# Sequence changes in a minibinder against a Romboutsia winged helix-turn-helix regulator

The target is a winged helix-turn-helix transcriptional regulator from unclassified Romboutsia.

Target sequence: MKVNINVLGLDVNRDIDEIRIYHLIMQLIYKYDELEVSVALRELAEYTNLSLKKVRRIVDKLEQMEIIEIKRGKGKGSANTYKLKMD

Starting minibinder, the first parent sequence: MSEEEKKELIDFANEILKKNGFKPLTEKQTKRLVKILELAAGAGVSDEQLKLYADQWAQMVVKYYRRQ

Predicted structure:
């Protein structure tokens, strides 16, 4: 399956960062042929060129919107596990 | 997004489910798809990209059902 949707080329308002993070999470899940993916916030931030603080805020927003579920990692800097809500 | 655009994308996702042998999206699933599509539309993605988001999400629903 192709993962060639490039949301990093979009040049619009702040809501574009939310779709960039959603798209990245979806691409990671799709790449590993799973229903979830474990990835550190630092890795999400590096790929998207966003600050760690902004990425944390975005994933929390996506969780509040009930688009994703987050299983928090143990300890600081640990990877979180992200799932798309499918119920 | 117009109501007509939403309906077309929802119908597109439901055709994917049907082709894979599954029932249409539930009301909750439909609402989640609409939230994702409106987030993408607000970000200014093209109509082609909206269809790709609906496609990818529907494929994940199919995968979810297959693992139940």
């Amino acid at each position: 399956m192709k993962v060639n949707i490039n949301v990093l080329g979009l040049d619009v308002n702040r809501d574009i960062d939310e779709i960039r993070i959603y798209h990245l999470i979806m691409q990671l899940i799709y790449k590993y042929d799973e229903l979830e993916v474990s990835v550190a916030l630092r890795e999400l931030a590096e790929y998207t060129n966003l600050s760690l603080k902004k990425v944390r805020r975005i994933v929390d927003k996506l969780e509040q919107m009930e688009i994703i579920e987050i299983k928090r990692g143990k300890g600081k800097g640990s990877a979180n596990t992200y799932k798309l809500k499918m119920d | 997004m117009s109501e007509e655009e939403k309906k077309e994308l929802i119908d597109f996702a439901n055709e994917i489910l049907k082709k894979n042998g599954f029932k249409p999206l539930t009301e909750k699933q439909t609402k989640r798809l609409v939230k994702i599509l409106e987030l993408a539309a607000g970000a200014g993605v093209s109509d082609e990209q909206l269809k790709l988001y609906a496609d990818q999400w529907a494929q994940m629903v199919v995968k979810y059902y297959r693992r139940q």

The structures and binding outcomes below are all computational estimates drawn from predicted interfaces; none has been measured.

## Met86 and the charged edge

The first design carries two substitutions, Gln29 to Glu on binder helix 2 and Trp57 to Tyr on helix 3. In the parent sequence, the Gln29 side chain hydrogen-bonds to the backbone of target Met86, while Trp57 packs against target Met26 and Met86. The pair is predicted to be very harmful, and the parent sequence stays. The model no longer places the binder reliably, so no new contacts can be read. Glu29 brings a negative charge close to target Asp87, which may contribute, but the two changes cannot be separated.

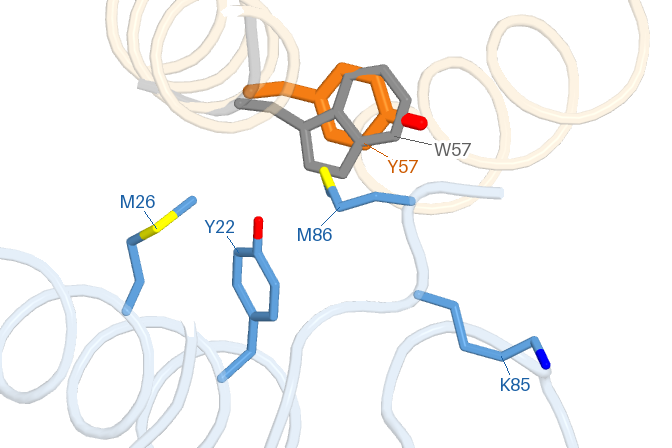
Trp57 to Tyr, with the old side chain in gray, the new one in orange and target residues Tyr22, Met26, Lys85 and Met86 in blue. These views use one predicted model apiece and draw its polar contacts as dashes; the description keeps to bonds found in a majority of the models.

Next come Arg32 to Glu on helix 2 and Arg67 to Asp near the end of helix 3. Arg32 forms a salt bridge with target Asp87, bonds to the backbone of Glu66 and lies along Lys85, despite the like charge. Arg67 pairs with target Glu34, bonds to the backbone of Asp33 and packs on Leu35. This design scores far below the parent sequence, which is kept, and its binding pose is unreliable. A likely reason is charge: both substitutions set an acid against target acids.

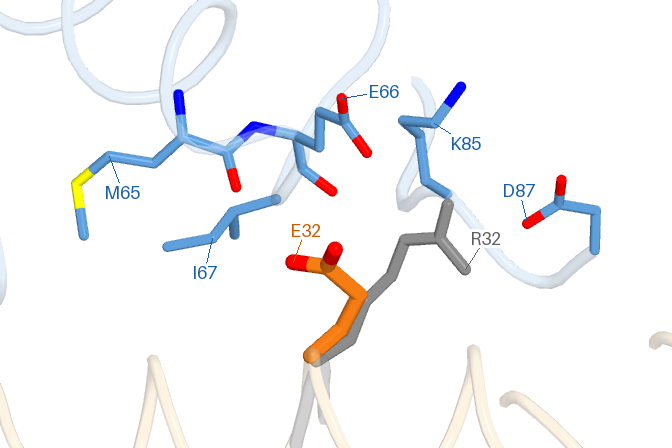
Arg32 to Glu, shown with target residues Met65, Glu66, Ile67, Lys85 and Asp87.

A milder pair follows: Ile36 to Leu on helix 2 and Arg67 to Lys on helix 3. Ile36 sits against target Tyr22 and Ile67; Arg67 has the contacts just described. Predicted binding is weaker, and the parent sequence does not change. Leu36 keeps Tyr22 but loses Ile67. Lys67 still packs on Leu35, but its salt bridge and backbone bond are gone, although neighboring Lys63 gains contacts with Glu34. Positive charge alone apparently does not replace what Arg67 does, though Leu36 may share the cost.

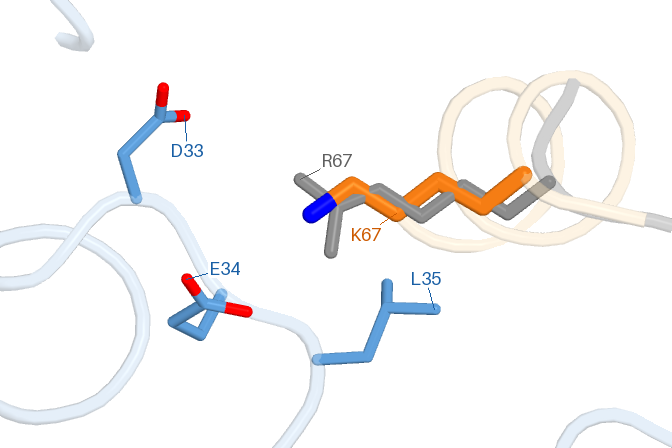
Arg67 to Lys, shown with target residues Asp33, Glu34 and Leu35.

## Ile19, His23 and the facing helices

Here Leu39 to Asp on helix 2 is combined with Tyr53 to Asp on helix 3. Leu39 packs on target Glu18 and Ile19, and Tyr53 covers Ile19, Tyr22 and His23. The design scores below the parent sequence, which remains in place. The binder shifts on the target; Asp39 retains only Ile19, while Asp53 bonds to His23 and Gln27. Gln29 and Arg32 lose their backbone bonds to Met86 and Glu66. The probable problem is two small, charged side chains where larger, less polar ones had covered Ile19.

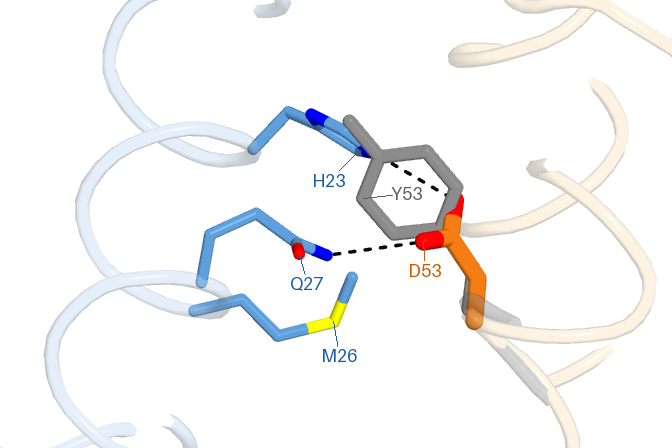
Tyr53 to Asp, shown with target residues His23, Met26 and Gln27.

Farther along helix 3, the next design changes Lys63 to Met and Tyr64 to Val. Lys63 makes a salt bridge with target Asp33 and packs on Leu35; Tyr64 lies against Met86 and Asp87. The combination is predicted to be strongly harmful, so the parent sequence stands. No trustworthy arrangement of the complex emerges. Met63 cannot pair with Asp33, and Val64 is smaller and lacks an aromatic ring, so either loss could matter.

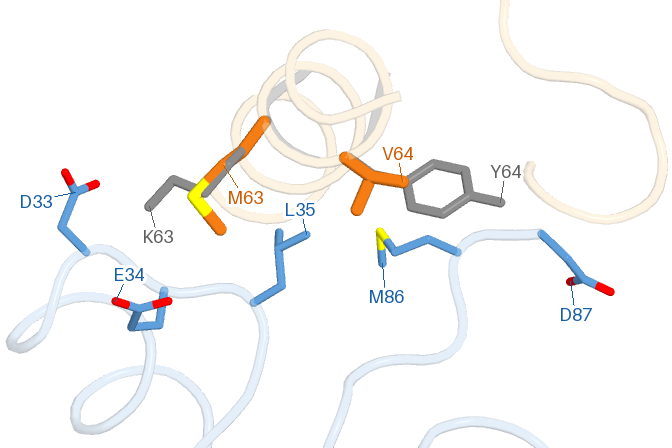
Lys63 to Met and Tyr64 to Val, shown with target residues Asp33, Glu34, Leu35, Met86 and Asp87.

Two helix 3 glutamines change next, Gln49 to Phe and Gln59 to Leu. Gln49 has no steady contact with the target, and Gln59 only grazes Tyr30. Even so, predicted binding is much weaker, the modelled pose is unreliable, and the parent sequence is retained. The original contacts do not explain so large a drop. Both substitutions swap a polar side chain for a greasy one, but whether that is the cause remains open.

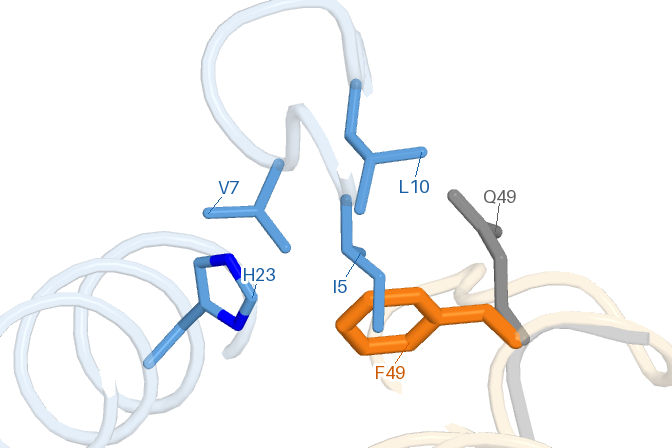
Gln49 to Phe, shown with target residues Ile5, Val7, Leu10 and His23.

## The Arg14–Asp15 loop and the Ile67 side

This design pairs Gly42 to Ser, at the end of helix 2, with Leu52 to Glu on helix 3. Gly42 makes only slight contact with target Asn13, and Leu52 has no steady target contact. The pair is predicted to be helpful, and the design becomes the new parent sequence. Ser42 hydrogen-bonds to target Asp15, as its polar side chain allows and glycine's lack of one does not. Glu52 still touches nothing steadily. Elsewhere, Leu39 reaches Asp15, the Ala43 backbone bonds to the Arg14 backbone, and Arg67 adds a salt bridge with Asp33. Ser42 offers the clearer explanation, but a contribution from Glu52 cannot be excluded.

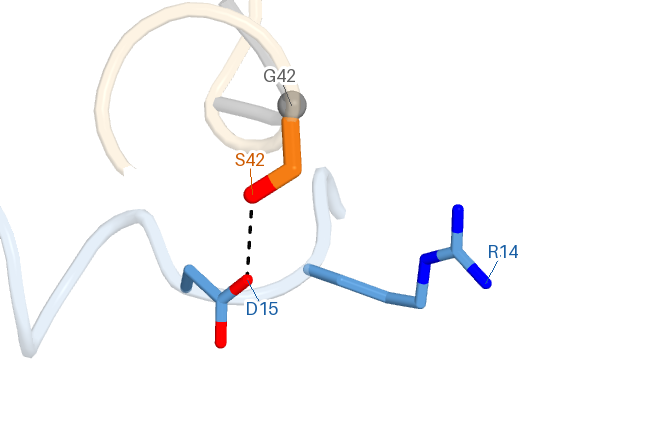
Gly42 to Ser, shown with target residues Arg14 and Asp15.

From this new parent sequence, Lys35 to Arg and Ile36 to Phe are made side by side on helix 2. Lys35 bonds to the backbone of target Met65 and packs on Ile67; Ile36 packs on Tyr22 and Ile67. The design scores far below its parent sequence, which carries on. Arg35 keeps the backbone bond but packs on Met65 instead of Ile67, and Phe36 adds Ile19 to its old partners. Meanwhile, Arg32 loses its bond to Glu66 and Ala43 its bond to Arg14. Two bulkier side chains may disturb a close fit, at the expense of contacts nearby.

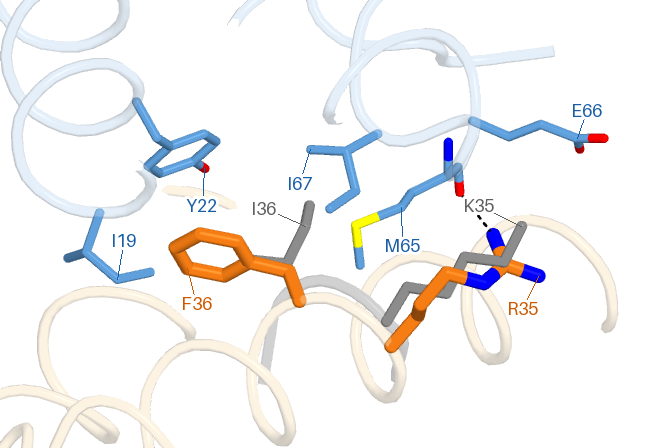
Ile36 to Phe and Lys35 to Arg, shown with target residues Ile19, Tyr22, Met65, Glu66 and Ile67.

On helix 3, Tyr53 to Phe comes with Gln56 to Asn. Tyr53 packs on target Ile19, Tyr22 and His23 and now also hydrogen-bonds to His23; Gln56 lightly touches His23 and Met26. Predicted binding is weaker, and the parent sequence is unchanged. Phe53 holds the packing and adds Met26, but has no hydroxyl to keep the His23 bond. Asn56 touches the same residues as before. The lost bond is a plausible reason, though Ala43 also loses contacts with Arg14 and Ile19.

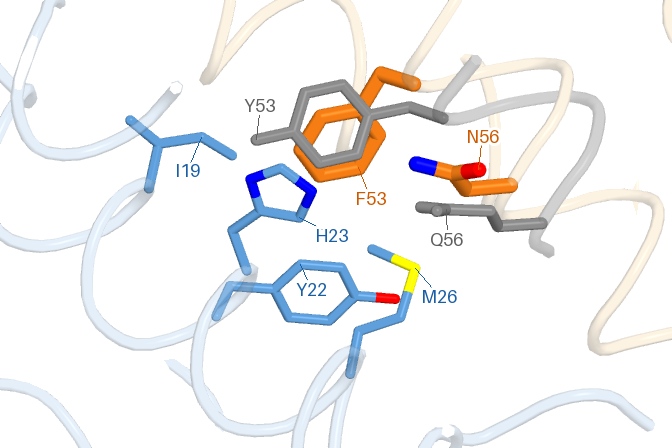
Tyr53 to Phe and Gln56 to Asn, shown with target residues Ile19, Tyr22, His23 and Met26.

## From the Leu84 strand to the Leu35 loop

Helix 3 changes again, with Leu50 to Lys and Trp57 to Tyr. Leu50 has no steady target contact, while Trp57 packs on target Met86. This design scores above the parent sequence and replaces it. Tyr57 packs on Leu84 and bonds to the backbone of Lys85; Lys50 still makes no steady contact. Gains at Ser42, Val45 and Gln56 come with losses at Arg32, Tyr64 and Arg67. Tyr57's polar hydroxyl may help, but Lys50 could also contribute. The same Tyr57 failed earlier beside Glu29, in a different sequence, so its effect seems to depend on its company.

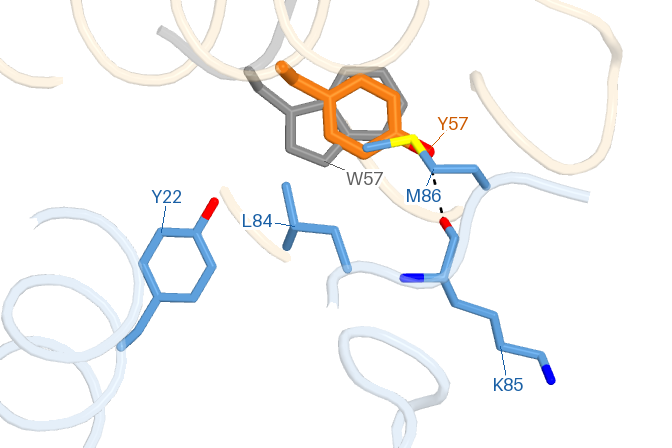
Trp57 to Tyr, shown with target residues Tyr22, Leu84, Lys85 and Met86.

The following design joins Ile36 to Tyr on helix 2 with Tyr53 to His on helix 3. Ile36 rests on target Tyr22 and Ile67, and Tyr53 both packs on and bonds to His23. The pair is predicted to be very harmful, leaving the parent sequence as it was. Tyr36 now makes the bond to His23 and reaches Ile19, but gives up Ile67. His53 packs on Tyr22 and Met26, losing Ile19 and His23. Swapping a compact greasy residue for a larger one, and a large aromatic for a smaller one, probably upsets the fit.

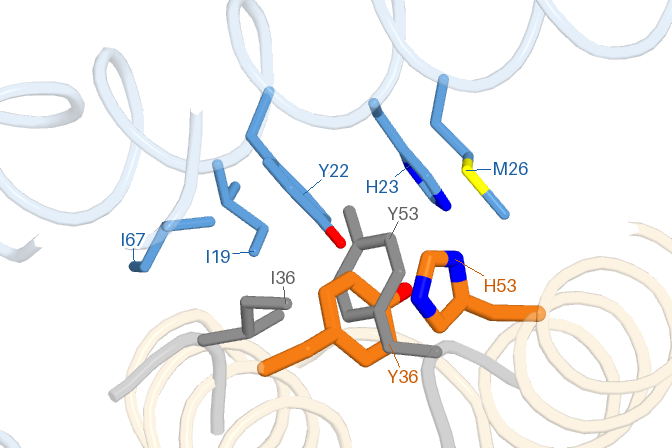
Ile36 to Tyr and Tyr53 to His, shown with target residues Ile19, Tyr22, His23, Met26 and Ile67.

Ala40 to Val on helix 2 and Arg67 to Ile on helix 3 are tried together. Ala40 packs on target Ile19; Arg67 pairs with Glu34, bonds to the Asp33 backbone and packs on Leu35. Predicted binding is far weaker, so the parent sequence continues. The binder shifts, Val40 scarcely meets Ile19, and the new Ile67 keeps only Leu35. The backbone bonds from Ser42 and Ala43 to Arg14 also disappear. An uncharged side chain cannot pair with Glu34, although the added bulk at position 40 may be equally important.

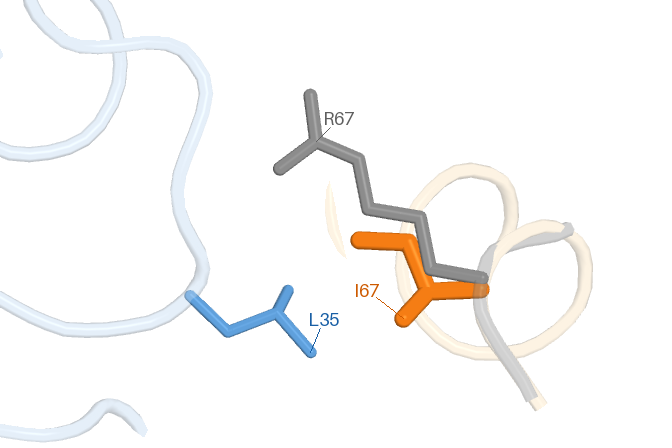
Arg67 to Ile, shown with target residue Leu35.

## Lys85, Asp87 and the middle of helix 2

Arg32 to Phe on helix 2 is now paired with Gln56 to Glu on helix 3. Arg32 makes a salt bridge with target Asp87, bonds to its backbone and packs on Lys85. Gln56 packs on Tyr30 and bonds to it through its own backbone. The design scores far below the parent sequence, which is kept. In the shifted pose, Phe32 packs on target Ile67, where Lys35 and Ile36 no longer do, and Glu56 just grazes His23. Losing the positive charge opposite Asp87 is a likely factor, with Glu56 a possible second.

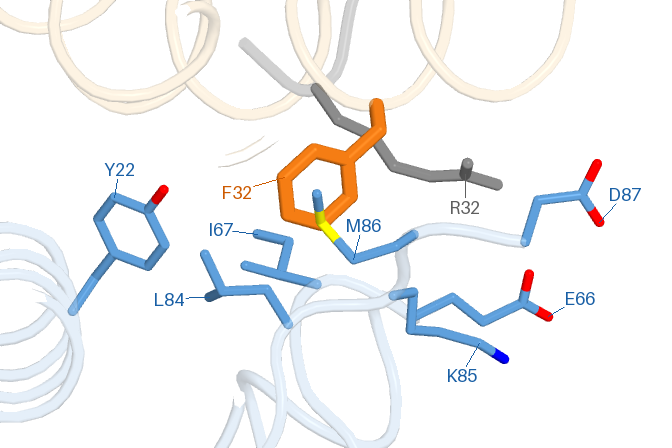
Arg32 to Phe, shown with target residues Tyr22, Glu66, Ile67, Leu84, Lys85, Met86 and Asp87.

The next two substitutions are Ile36 to Glu on helix 2 and Tyr64 to Phe on helix 3. Ile36 packs on target Tyr22 and Ile67, and Tyr64 on Met86. Together they are predicted to be severely harmful; the parent sequence is not replaced, and the model gives no dependable pose. A charged Glu36 suits greasy Ile67 poorly, which is the likelier cause, as Phe64 keeps the aromatic ring. The pairing leaves this unproven.

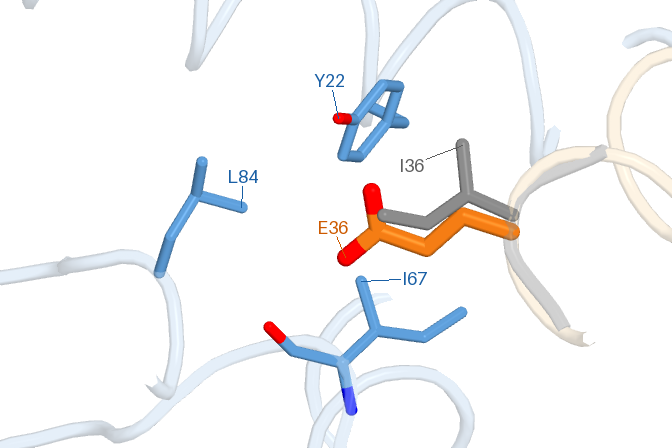
Ile36 to Glu, shown with target residues Tyr22, Ile67 and Leu84.

Helix 2 then takes Lys35 to Ile and Ala40 to Tyr. Lys35 bonds to the backbone of target Met65 and packs on Ile67, while Ala40 sits on Ile19. Predicted binding is much weaker, and the parent sequence holds. The binder moves: Ile35 packs on Leu8, Leu10, Ile19 and Tyr22, and Tyr40 packs on and bonds to His23. These new contacts do not make up for the change. Tyr40 is far larger than alanine and may force the shift, while Ile35 cannot make the bond to Met65.

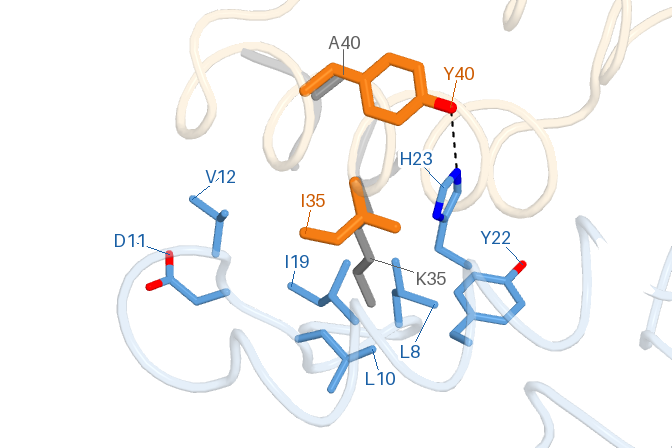
Lys35 to Ile and Ala40 to Tyr, shown with target residues Leu8, Leu10, Asp11, Val12, Ile19, Tyr22 and His23.

Another helix 2 pair is Arg32 to His and Ala40 to Lys. Arg32 holds target Asp87 and packs on Lys85; Ala40 packs on Ile19. The design is predicted to be very harmful, and the parent sequence remains. No reliable pose is available to show new contacts. His32 is smaller and usually less charged than arginine, and Lys40 puts a long, charged chain beside greasy Ile19; either could be responsible.

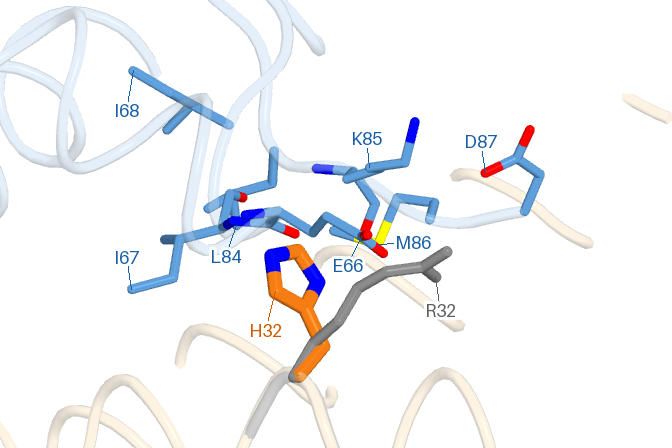
Arg32 to His, shown with target residues Glu66, Ile67, Ile68, Leu84, Lys85, Met86 and Asp87.

The best design overall is therefore the one carrying Gly42 to Ser, Leu52 to Glu, Leu50 to Lys and Trp57 to Tyr, and it scores far above the starting sequence.

Best minibinder sequence: MSEEEKKELIDFANEILKKNGFKPLTEKQTKRLVKILELAASAGVSDEQKKEYADQYAQMVVKYYRRQ

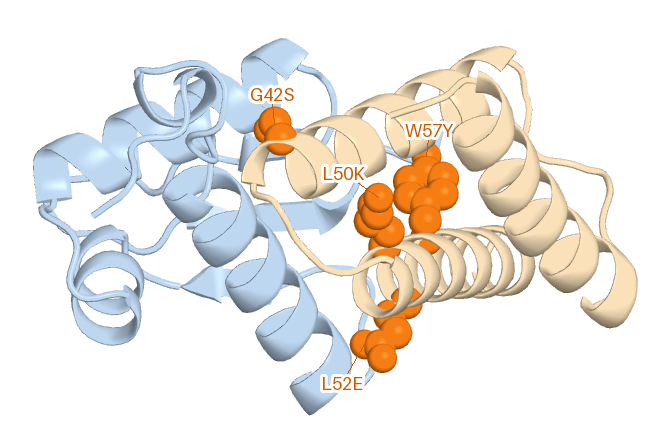
The whole complex, with the target in pale blue, the binder in pale orange and the side chains that differ from the start as orange spheres.

## What this target wants from a binder

The predictions favor arginine at binder positions 32 and 67, facing target Asp87 and the Asp33–Glu34 loop. Every replacement tried there scores lower, including lysine at 67, though always alongside another change. Lys63, opposite Asp33, and Lys35, bonded to the Met65 backbone, also appear worth keeping.

Between these charged ends, the target favors a close, mostly greasy fit. Position 36 suits isoleucine against Tyr22 and Ile67; leucine, phenylalanine, tyrosine and glutamate all accompany weaker predictions. Position 40 seems to need a residue as small as alanine beside Ile19. Position 53 favors tyrosine, which both packs and bonds to His23.

Ser42 beside Asp15 and Tyr57 beside Leu84 and Lys85 belong to the favored sequence, but each arrived with a partner that makes no steady contact, so their separate value is unproven. The predictions advise against acids near Asp33, Glu34 and Asp87, bulk at position 40, and charge at position 36. They also urge caution with greasy substitutions at positions 49 and 59, even though the contacts there do not explain the harm.